# Side-chain changes in a minibinder against an Asgard B12-binding domain

Target, a B12-binding domain-containing protein from the Asgard group (possibly one domain of it): MLIGTVGGDVHDIGKSLVISLLQGQGYEILDLGSDVPPEEFLGKAKEFDPNIIGISGLMTMSISKMQETVNLLRTENVSSRIIVGGEILSKASCEMIGADDYAKDGWEGVKKINALIKNQRIGVD

Starting minibinder, 66 residues: SREELLRELREVKEEARRRGMLSDEFVRAAISMAESVLENMEPEDEELAMEVFGMALAMLRRRLAQ

Predicted starting complex, target first:
């Protein structure tokens, strides 16, 4: 799994907690850090071919940065499932961003990421 | 039990208050995570929820210790 925080965010403690929890579950997590531009998400996605890309944001302006990132990934045919995270998210903003799912808090994020990974194992058949 | 988890969370929040750390961003995030688990977990999530809650409290206690 690849995860990062979009531009303008310099302290994403919620993302750090989610990463720690998923690593405790035995998942391999590549954390890009904070203030990650769309091009870095794309470059790392092509390099590591992750099954899931997590895009975190803490502010309302993060929604437009998430949209830029998802649009770039979709245009470049990255096949990863994309989940966006942040308290400011809604079903409507997730649809506008073009992500596969969203989570408003860290518990919801861990739960949905865990479900996506398990579904990939089951859906192989 | 849910009642035991609530009591544990209450105890840790009170300790954070005593140490003047309720405004610490990490402490607030960890408390918020633990609260979200208790408020939003469903019966099918119990094993994952207990693990996530336990990890959140462990991180919080470690932060409060220094």
């Amino acid at each position: 799994m690849l995860i990062g925080t979009v531009g303008g965010d310099v302290h994403d403690i919620g993302k750090s907690l989610v990463i720690s929890l998923l690593q405790g579950q035995g998942y391999e997590i590549l954390d890009l850090g904070s203030d990650v531009p769309p091009e870095e998400f794309l470059g790392k996605a092509k390099e590591f071919d992750p099954n899931i890309i997590g895009i975190s944001g803490l502010m309302t302006m993060s929604i437009s940065k998430m949209q830029e990132t998802v649009n770039l990934l979709r245009t470049e045919n990255v096949s990863s499932r994309i989940i966006v995270g942040g308290e400011i998210l809604s079903k409507a903003s997730c649809e506008m961003i073009g992500a596969d799912d969203y989570a408003k808090d860290g518990w919801e994020g861990v739960k949905k990421i865990n479900a996506l990974i398990k579904n990939q194992r089951i859906g192989v058949d | 039990s849910r009642e035991e988890l609530l009591r544990e969370l209450r105890e840790v929040k009170e300790e954070a208050r005593r140490r003047g750390m309720l405004s610490d961003e990490f402490v607030r995030a960890a408390i918020s995570m633990a609260e979200s688990v208790l408020e939003n977990m469903e019966p099918e999530d119990e094993e994952l929820a207990m693990e996530v809650f336990g990890m959140a409290l462990a991180m919080l206690r470690r932060r409060l210790a220094q």

The site was a largely helical face of the target. One stretch presented I13, S16, L17, S20, L21, Q23, G24 and Q25, and another presented G106, W107, V110, K111 and N114. The starting binder lay across both with its helices 2 and 3.

All structures and outcomes here were computed, and none came from an experiment. Each variant was compared with the parent, meaning the best design up to that point. Substitutions always refer to the binder.

## Helices 2 and 3 along target I13, L17 and L21

The first variant combined E25D and A30S in helix 2. Binder E25 had rested against target I13, while A30 only grazed target L17. The calculation had no real preference, so the parent stayed. Both new residues kept the same contacts, suggesting room for a shorter acid at 25 and a small hydroxyl at 30.

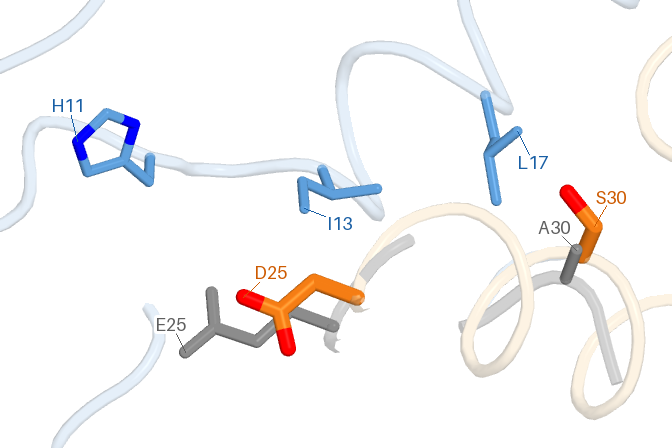
E25D and A30S with target H11, I13 and L17; in the close-ups, old side chains are gray, new ones orange and target residues blue. Here and below, any dashes link polar atoms that lie close in one sampled model; the text goes by what most predictions agree on, which may be fewer bonds.

M55G removed a helix 3 side chain that had leaned on target L21. This variant was favored by the calculation and became the parent. G55 made no lasting contact, but binder F26 gained target S16, V52 gained target Q25, and F53 gained target W107. In exchange, binder M33 lost target L21, D45 lost target W107, and S36 lost its hydrogen bond to target D105. Glycine usually costs helix stability, so a plausible explanation is that removing the methionine let the surfaces settle into a better fit.

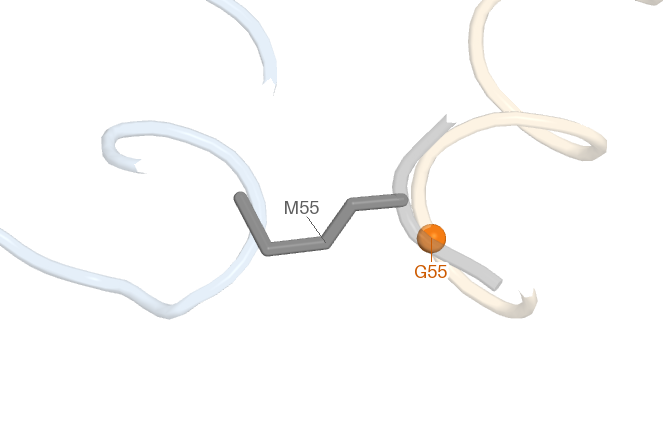
M55G, with the old binder laid onto the new pose.

## Around target W107 and the flanking contacts

A30V and A49E came together, replacing one alanine at the fringe of target L17 and another that sat against target W107. The calculation strongly disfavored the pair. No reliable binding pose emerged. A glutamate at 49 could have forced bulk and charge against the indole ring, while β-branched valine suits a helix less well than alanine. Either or both could have been responsible.

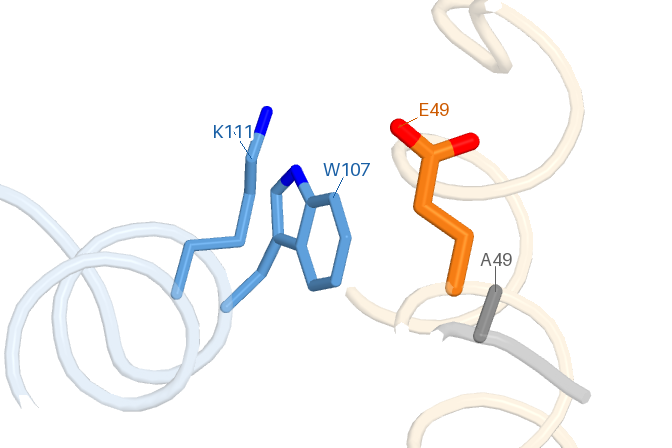
A49E with target W107 and K111.

L48M altered the helix 3 leucine that touched target W107, K111 and N114. It was disfavored by the calculation. Methionine reached the same residues, but the hydrogen bond from binder E51 to target Q25 disappeared. The branched leucine may have held this part of the helix in place better than a flexible, linear chain could.

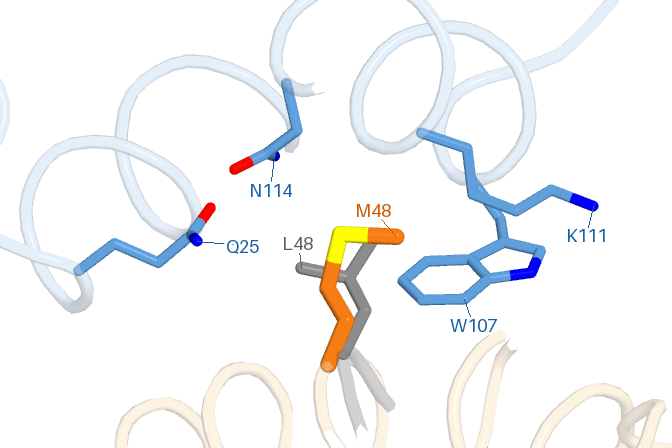
L48M with target Q25, W107, K111 and N114.

E25W and D45Q changed opposite ends of the interface, where binder E25 met target I13 and D45 formed a salt bridge with target K111. The result was heavily disfavored. The complex could not be modelled with confidence. Glutamine cannot supply the charge for a salt bridge, and tryptophan may have been too large beside target I13, but their effects were not separated.

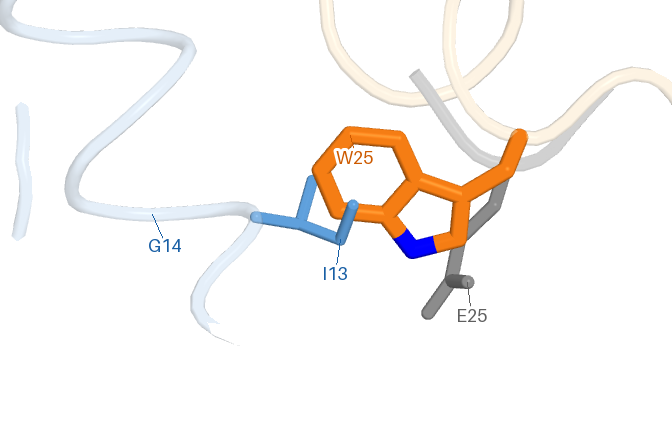
E25W with target I13 and G14, the variant laid onto the earlier design's pose.

Next, A30S was paired with E51N. Binder A30 lay at the edge of target L17, and E51 both touched and hydrogen-bonded to target Q25. The calculation favored the parent over this variant. S30 still brushed target L17, whereas N51 had no persistent partner. Asparagine was probably too short to reach target Q25. The earlier tolerance of A30S points toward position 51, although neither substitution was tested alone.

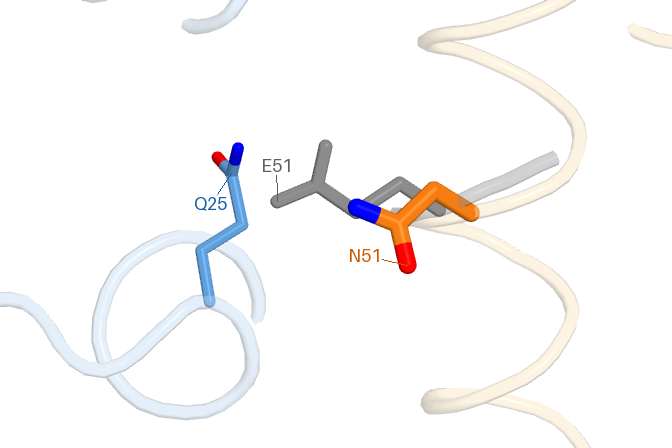
E51N with target Q25.

## The rim of helix 2 and the following loop

S36R and M41P replaced residues in helix 2 and the loop after it, neither of which held a stable target contact in the parent. The calculation favored the combination, and both were carried forward. R36 came into marginal contact with target D105 and W107, while P41 stayed off the target. Arginine may have complemented the nearby acid, and proline may have stiffened the loop, but the gain belongs to the pair.

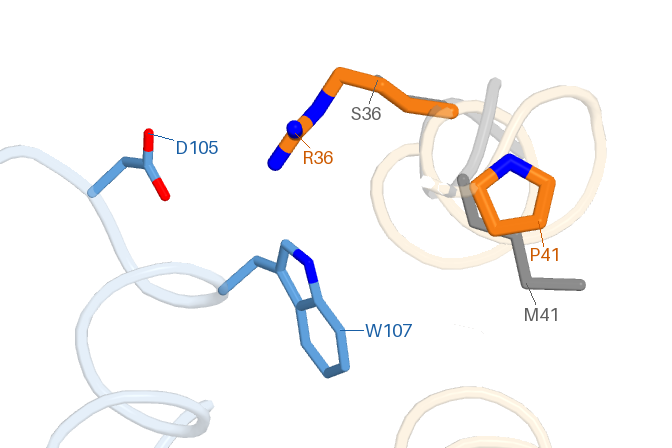
S36R and M41P with target D105 and W107.

R28E reversed the charge of a helix 2 residue that did not engage the target. It was neither favored nor disfavored, and the parent was retained. E28 also made no contact. Binder D45 picked up target W107 and M59 picked up target Q23 and G24, without any evident benefit. The charge at 28 seemed to matter little.

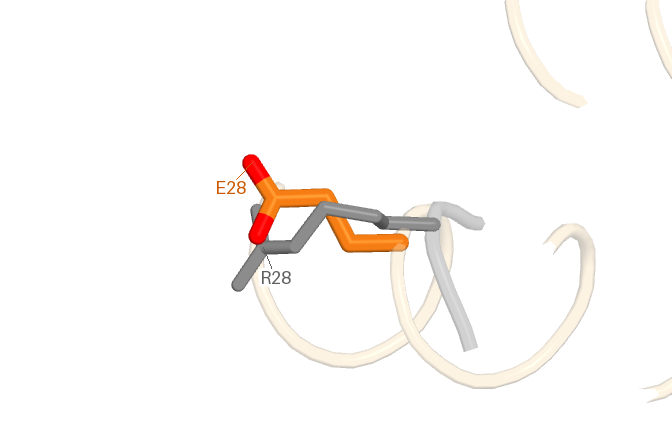
R28E on binder helix 2.

## The two ends of the binding face

F26E was combined with D45S. The binder's F26 ring had covered target S16, L17 and S20, and D45 had paired with the charge of target K111. This variant was disfavored by the calculation. E26 barely reached target I13, and S45 touched target W107 and K111 without a salt bridge. Binder V52 lost target Q25 and V110, and F53 lost target W107. Binder R36 gained a salt bridge to target D105 and M33 regained target L21, but these apparently did not offset the lost aromatic packing and the missing acid at 45.

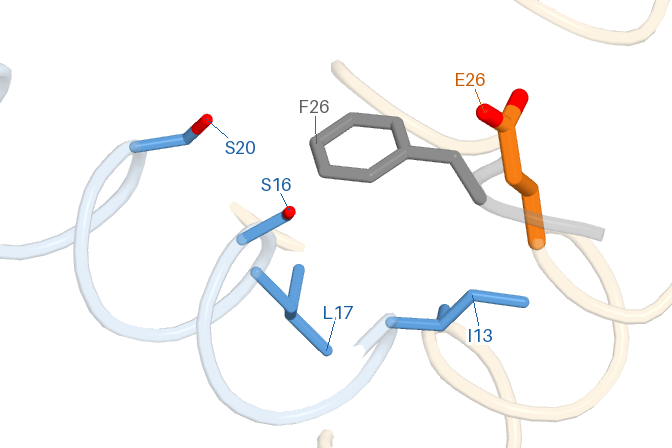
F26E with target I13, S16, L17 and S20.

## Positions away from the binding face

R63Q neutralized an arginine late in helix 3 that had no regular contact with the target. The calculation disfavored it. Q63 was equally uninvolved, and the only new contact was between binder F26 and target I13. The contacts do not explain this result.

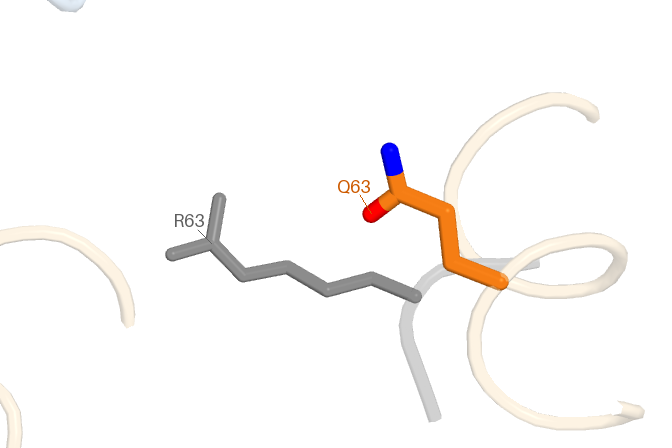
R63Q on binder helix 3.

R10E in helix 1 and I31L in helix 2 also changed residues that stood clear of the target. The variant came out about level with the parent and was not kept. Neither new side chain reached the target, consistent with tolerance of a charge reversal and a conservative hydrophobic swap away from the interface.

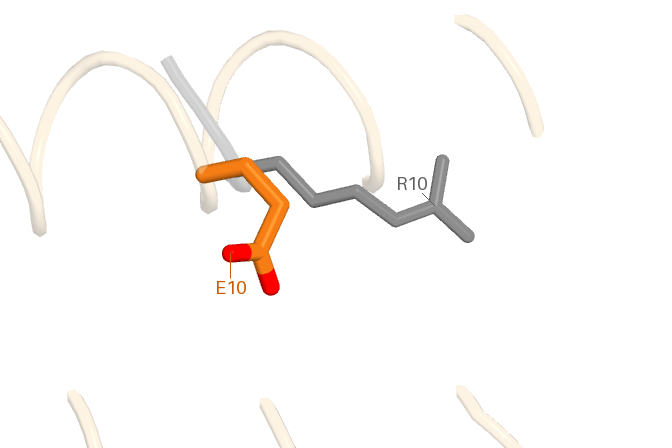
R10E on binder helix 1.

## The side chains against target W107

V37L lengthened a helix 2 side chain that lay against target W107. The calculation disfavored this by a wide margin. It produced no trustworthy pose, so the new contacts could not be read. Since leucine is also hydrophobic, shape was the likely problem: the space beside the indole seemed to fit valine without room for a longer branch.

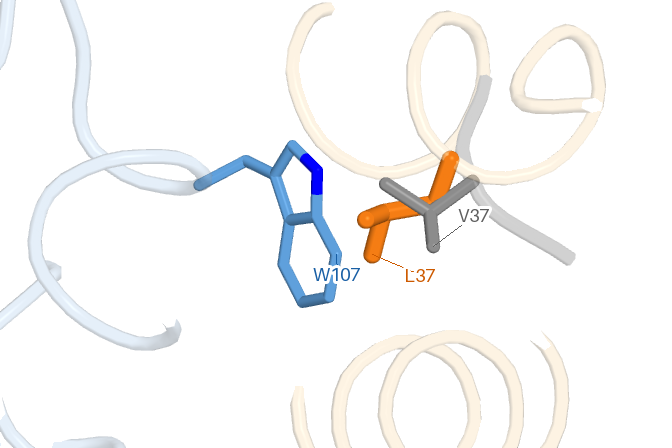
V37L with target W107.

L48A shortened the leucine that spanned target W107, K111 and N114. It was strongly disfavored by the calculation. A48 retained only target W107, and although binder D45 gained that ring, both E51 and V52 let go of target Q25. With L48M, this suggested that position 48 needed leucine's shape as well as its bulk, since both replacements also cost the E51 hydrogen bond.

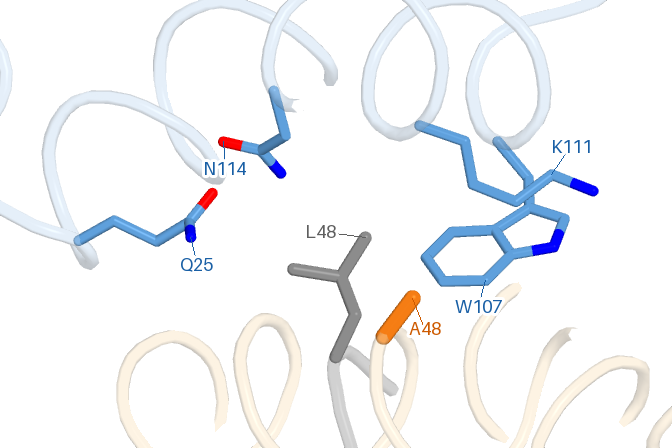
L48A with target Q25, W107, K111 and N114.

## Helix 1 and the surface from target I13 to G24

V12A and K13Y changed neighboring helix 1 residues, neither in steady contact with the target. The calculation strongly favored this variant, which became the parent. A12 remained off the target, and Y13 lightly touched target L21. Binder M33 regained target L21, and M59 added target S20 and Q23. So faint a tyrosine contact seems insufficient to explain the gain. The pair may instead have adjusted how the binder's helices fitted together, and neither substitution can be credited alone.

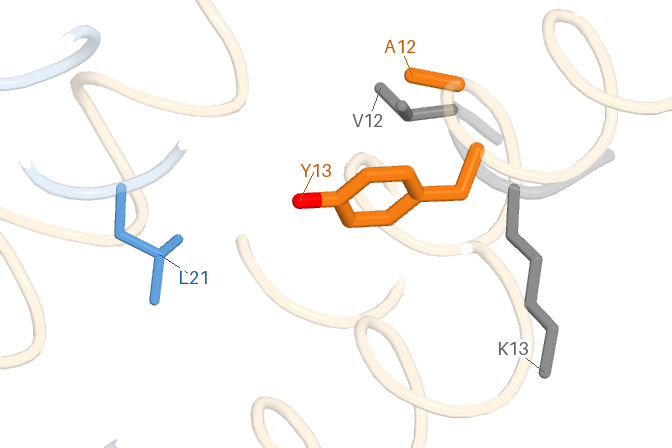
K13Y and V12A with target L21, the old binder laid onto the new pose.

A56L enlarged a helix 3 alanine that just skimmed target L21 and G24. The change was disfavored. L56 did press against target S20 and L21, but binder M33 lost target G106 and E51 lost its hydrogen bond to target Q25. The added bulk may have wedged the surfaces apart, fitting the earlier preference for a small residue at neighboring position 55.

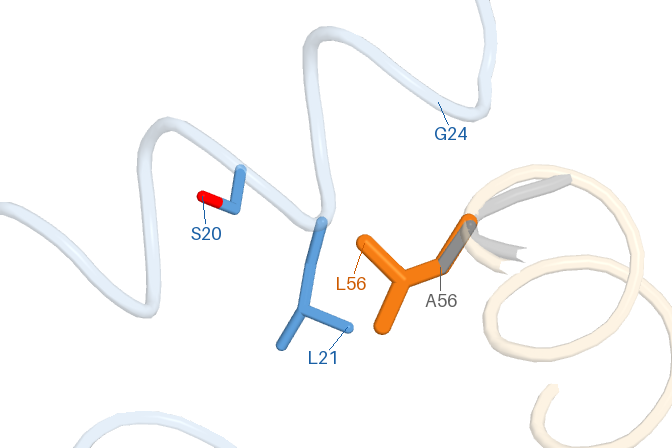
A56L with target S20, L21 and G24.

F26L and M59Y came next. Binder F26 had lain on target S16 and L17, and M59 had stretched along target S20, Q23 and G24. The calculation disfavored the pair. L26 preserved the phenylalanine's partners, while Y59 kept only target G24. A rigid ring may have followed this surface less well than methionine, though a cost from F26L could not be excluded.

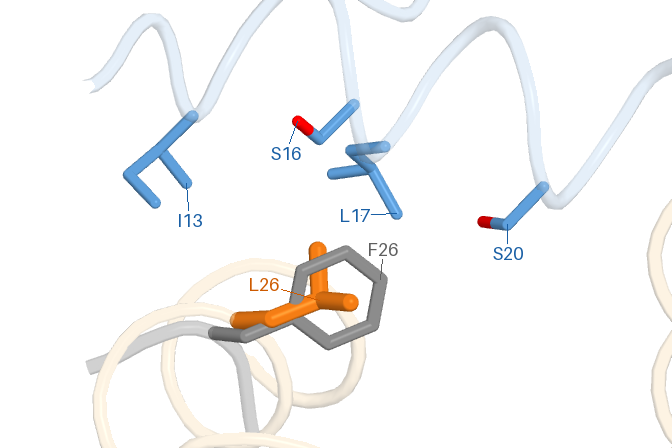
F26L with target I13, S16, L17 and S20.

E25A and F26S trimmed the adjacent side chains that met target I13 and target S16 and L17, respectively. This variant was sharply disfavored by the calculation. Both replacements merely brushed target I13. Binder V52 lost target Q25 and V110, and F53 lost target L21. New contacts formed from binder R36 to target W107, L48 to target V110, and M59 to target L17. Removing so much side chain probably let the binder shift, as may also have happened in the variant containing F26E.

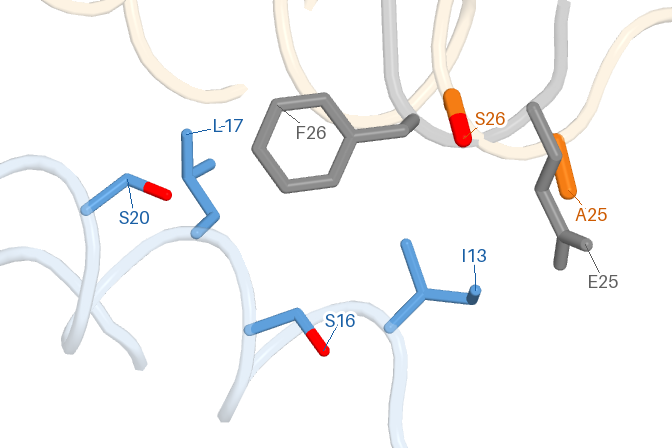
F26S and E25A with target I13, S16, L17 and S20.

## The assembled interface

The best design overall carried V12A, K13Y, S36R, M41P and M55G. The calculation strongly favored it over the start, and its interface was predicted with confidence.

Final sequence: SREELLRELREAYEEARRRGMLSDEFVRAAISMAERVLENPEPEDEELAMEVFGGALAMLRRRLAQ

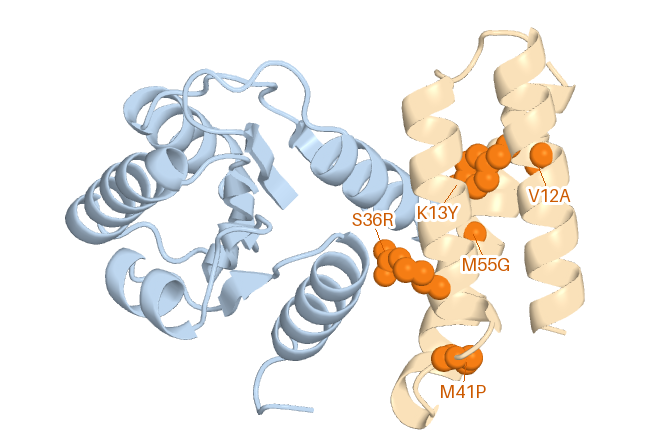
The final complex, with the target pale blue, the binder pale orange and side chains that differ from the start as orange spheres.

The predictions favored a close hydrophobic fit around target W107, supplied by binder M33, V37, L48, A49, V52 and F53. Binder M33, V52 and F53 also covered target L21, linking the two stretches of the site. Valine was preferred to leucine at 37, and leucine to methionine or alanine at 48.

Toward the edges, the favored designs kept a large hydrophobic residue at binder 26 over target S16 and L17, and a flexible methionine at 59 along target S20, Q23 and G24. They also kept binder D45 opposite target K111, and E51 within hydrogen-bonding reach of target Q25. These preferences came from paired substitutions and are less certain, as are the individual roles of binder A12, Y13, R36 and P41.

The calculations argued against bulk at binder 55 and 56, and, more tentatively, against an acid at 49 or a polar residue at 26. Above all, the predictions favored side chains sized to let helices 2 and 3 sit closely over target L21 and W107 while keeping the flanking polar contacts within reach.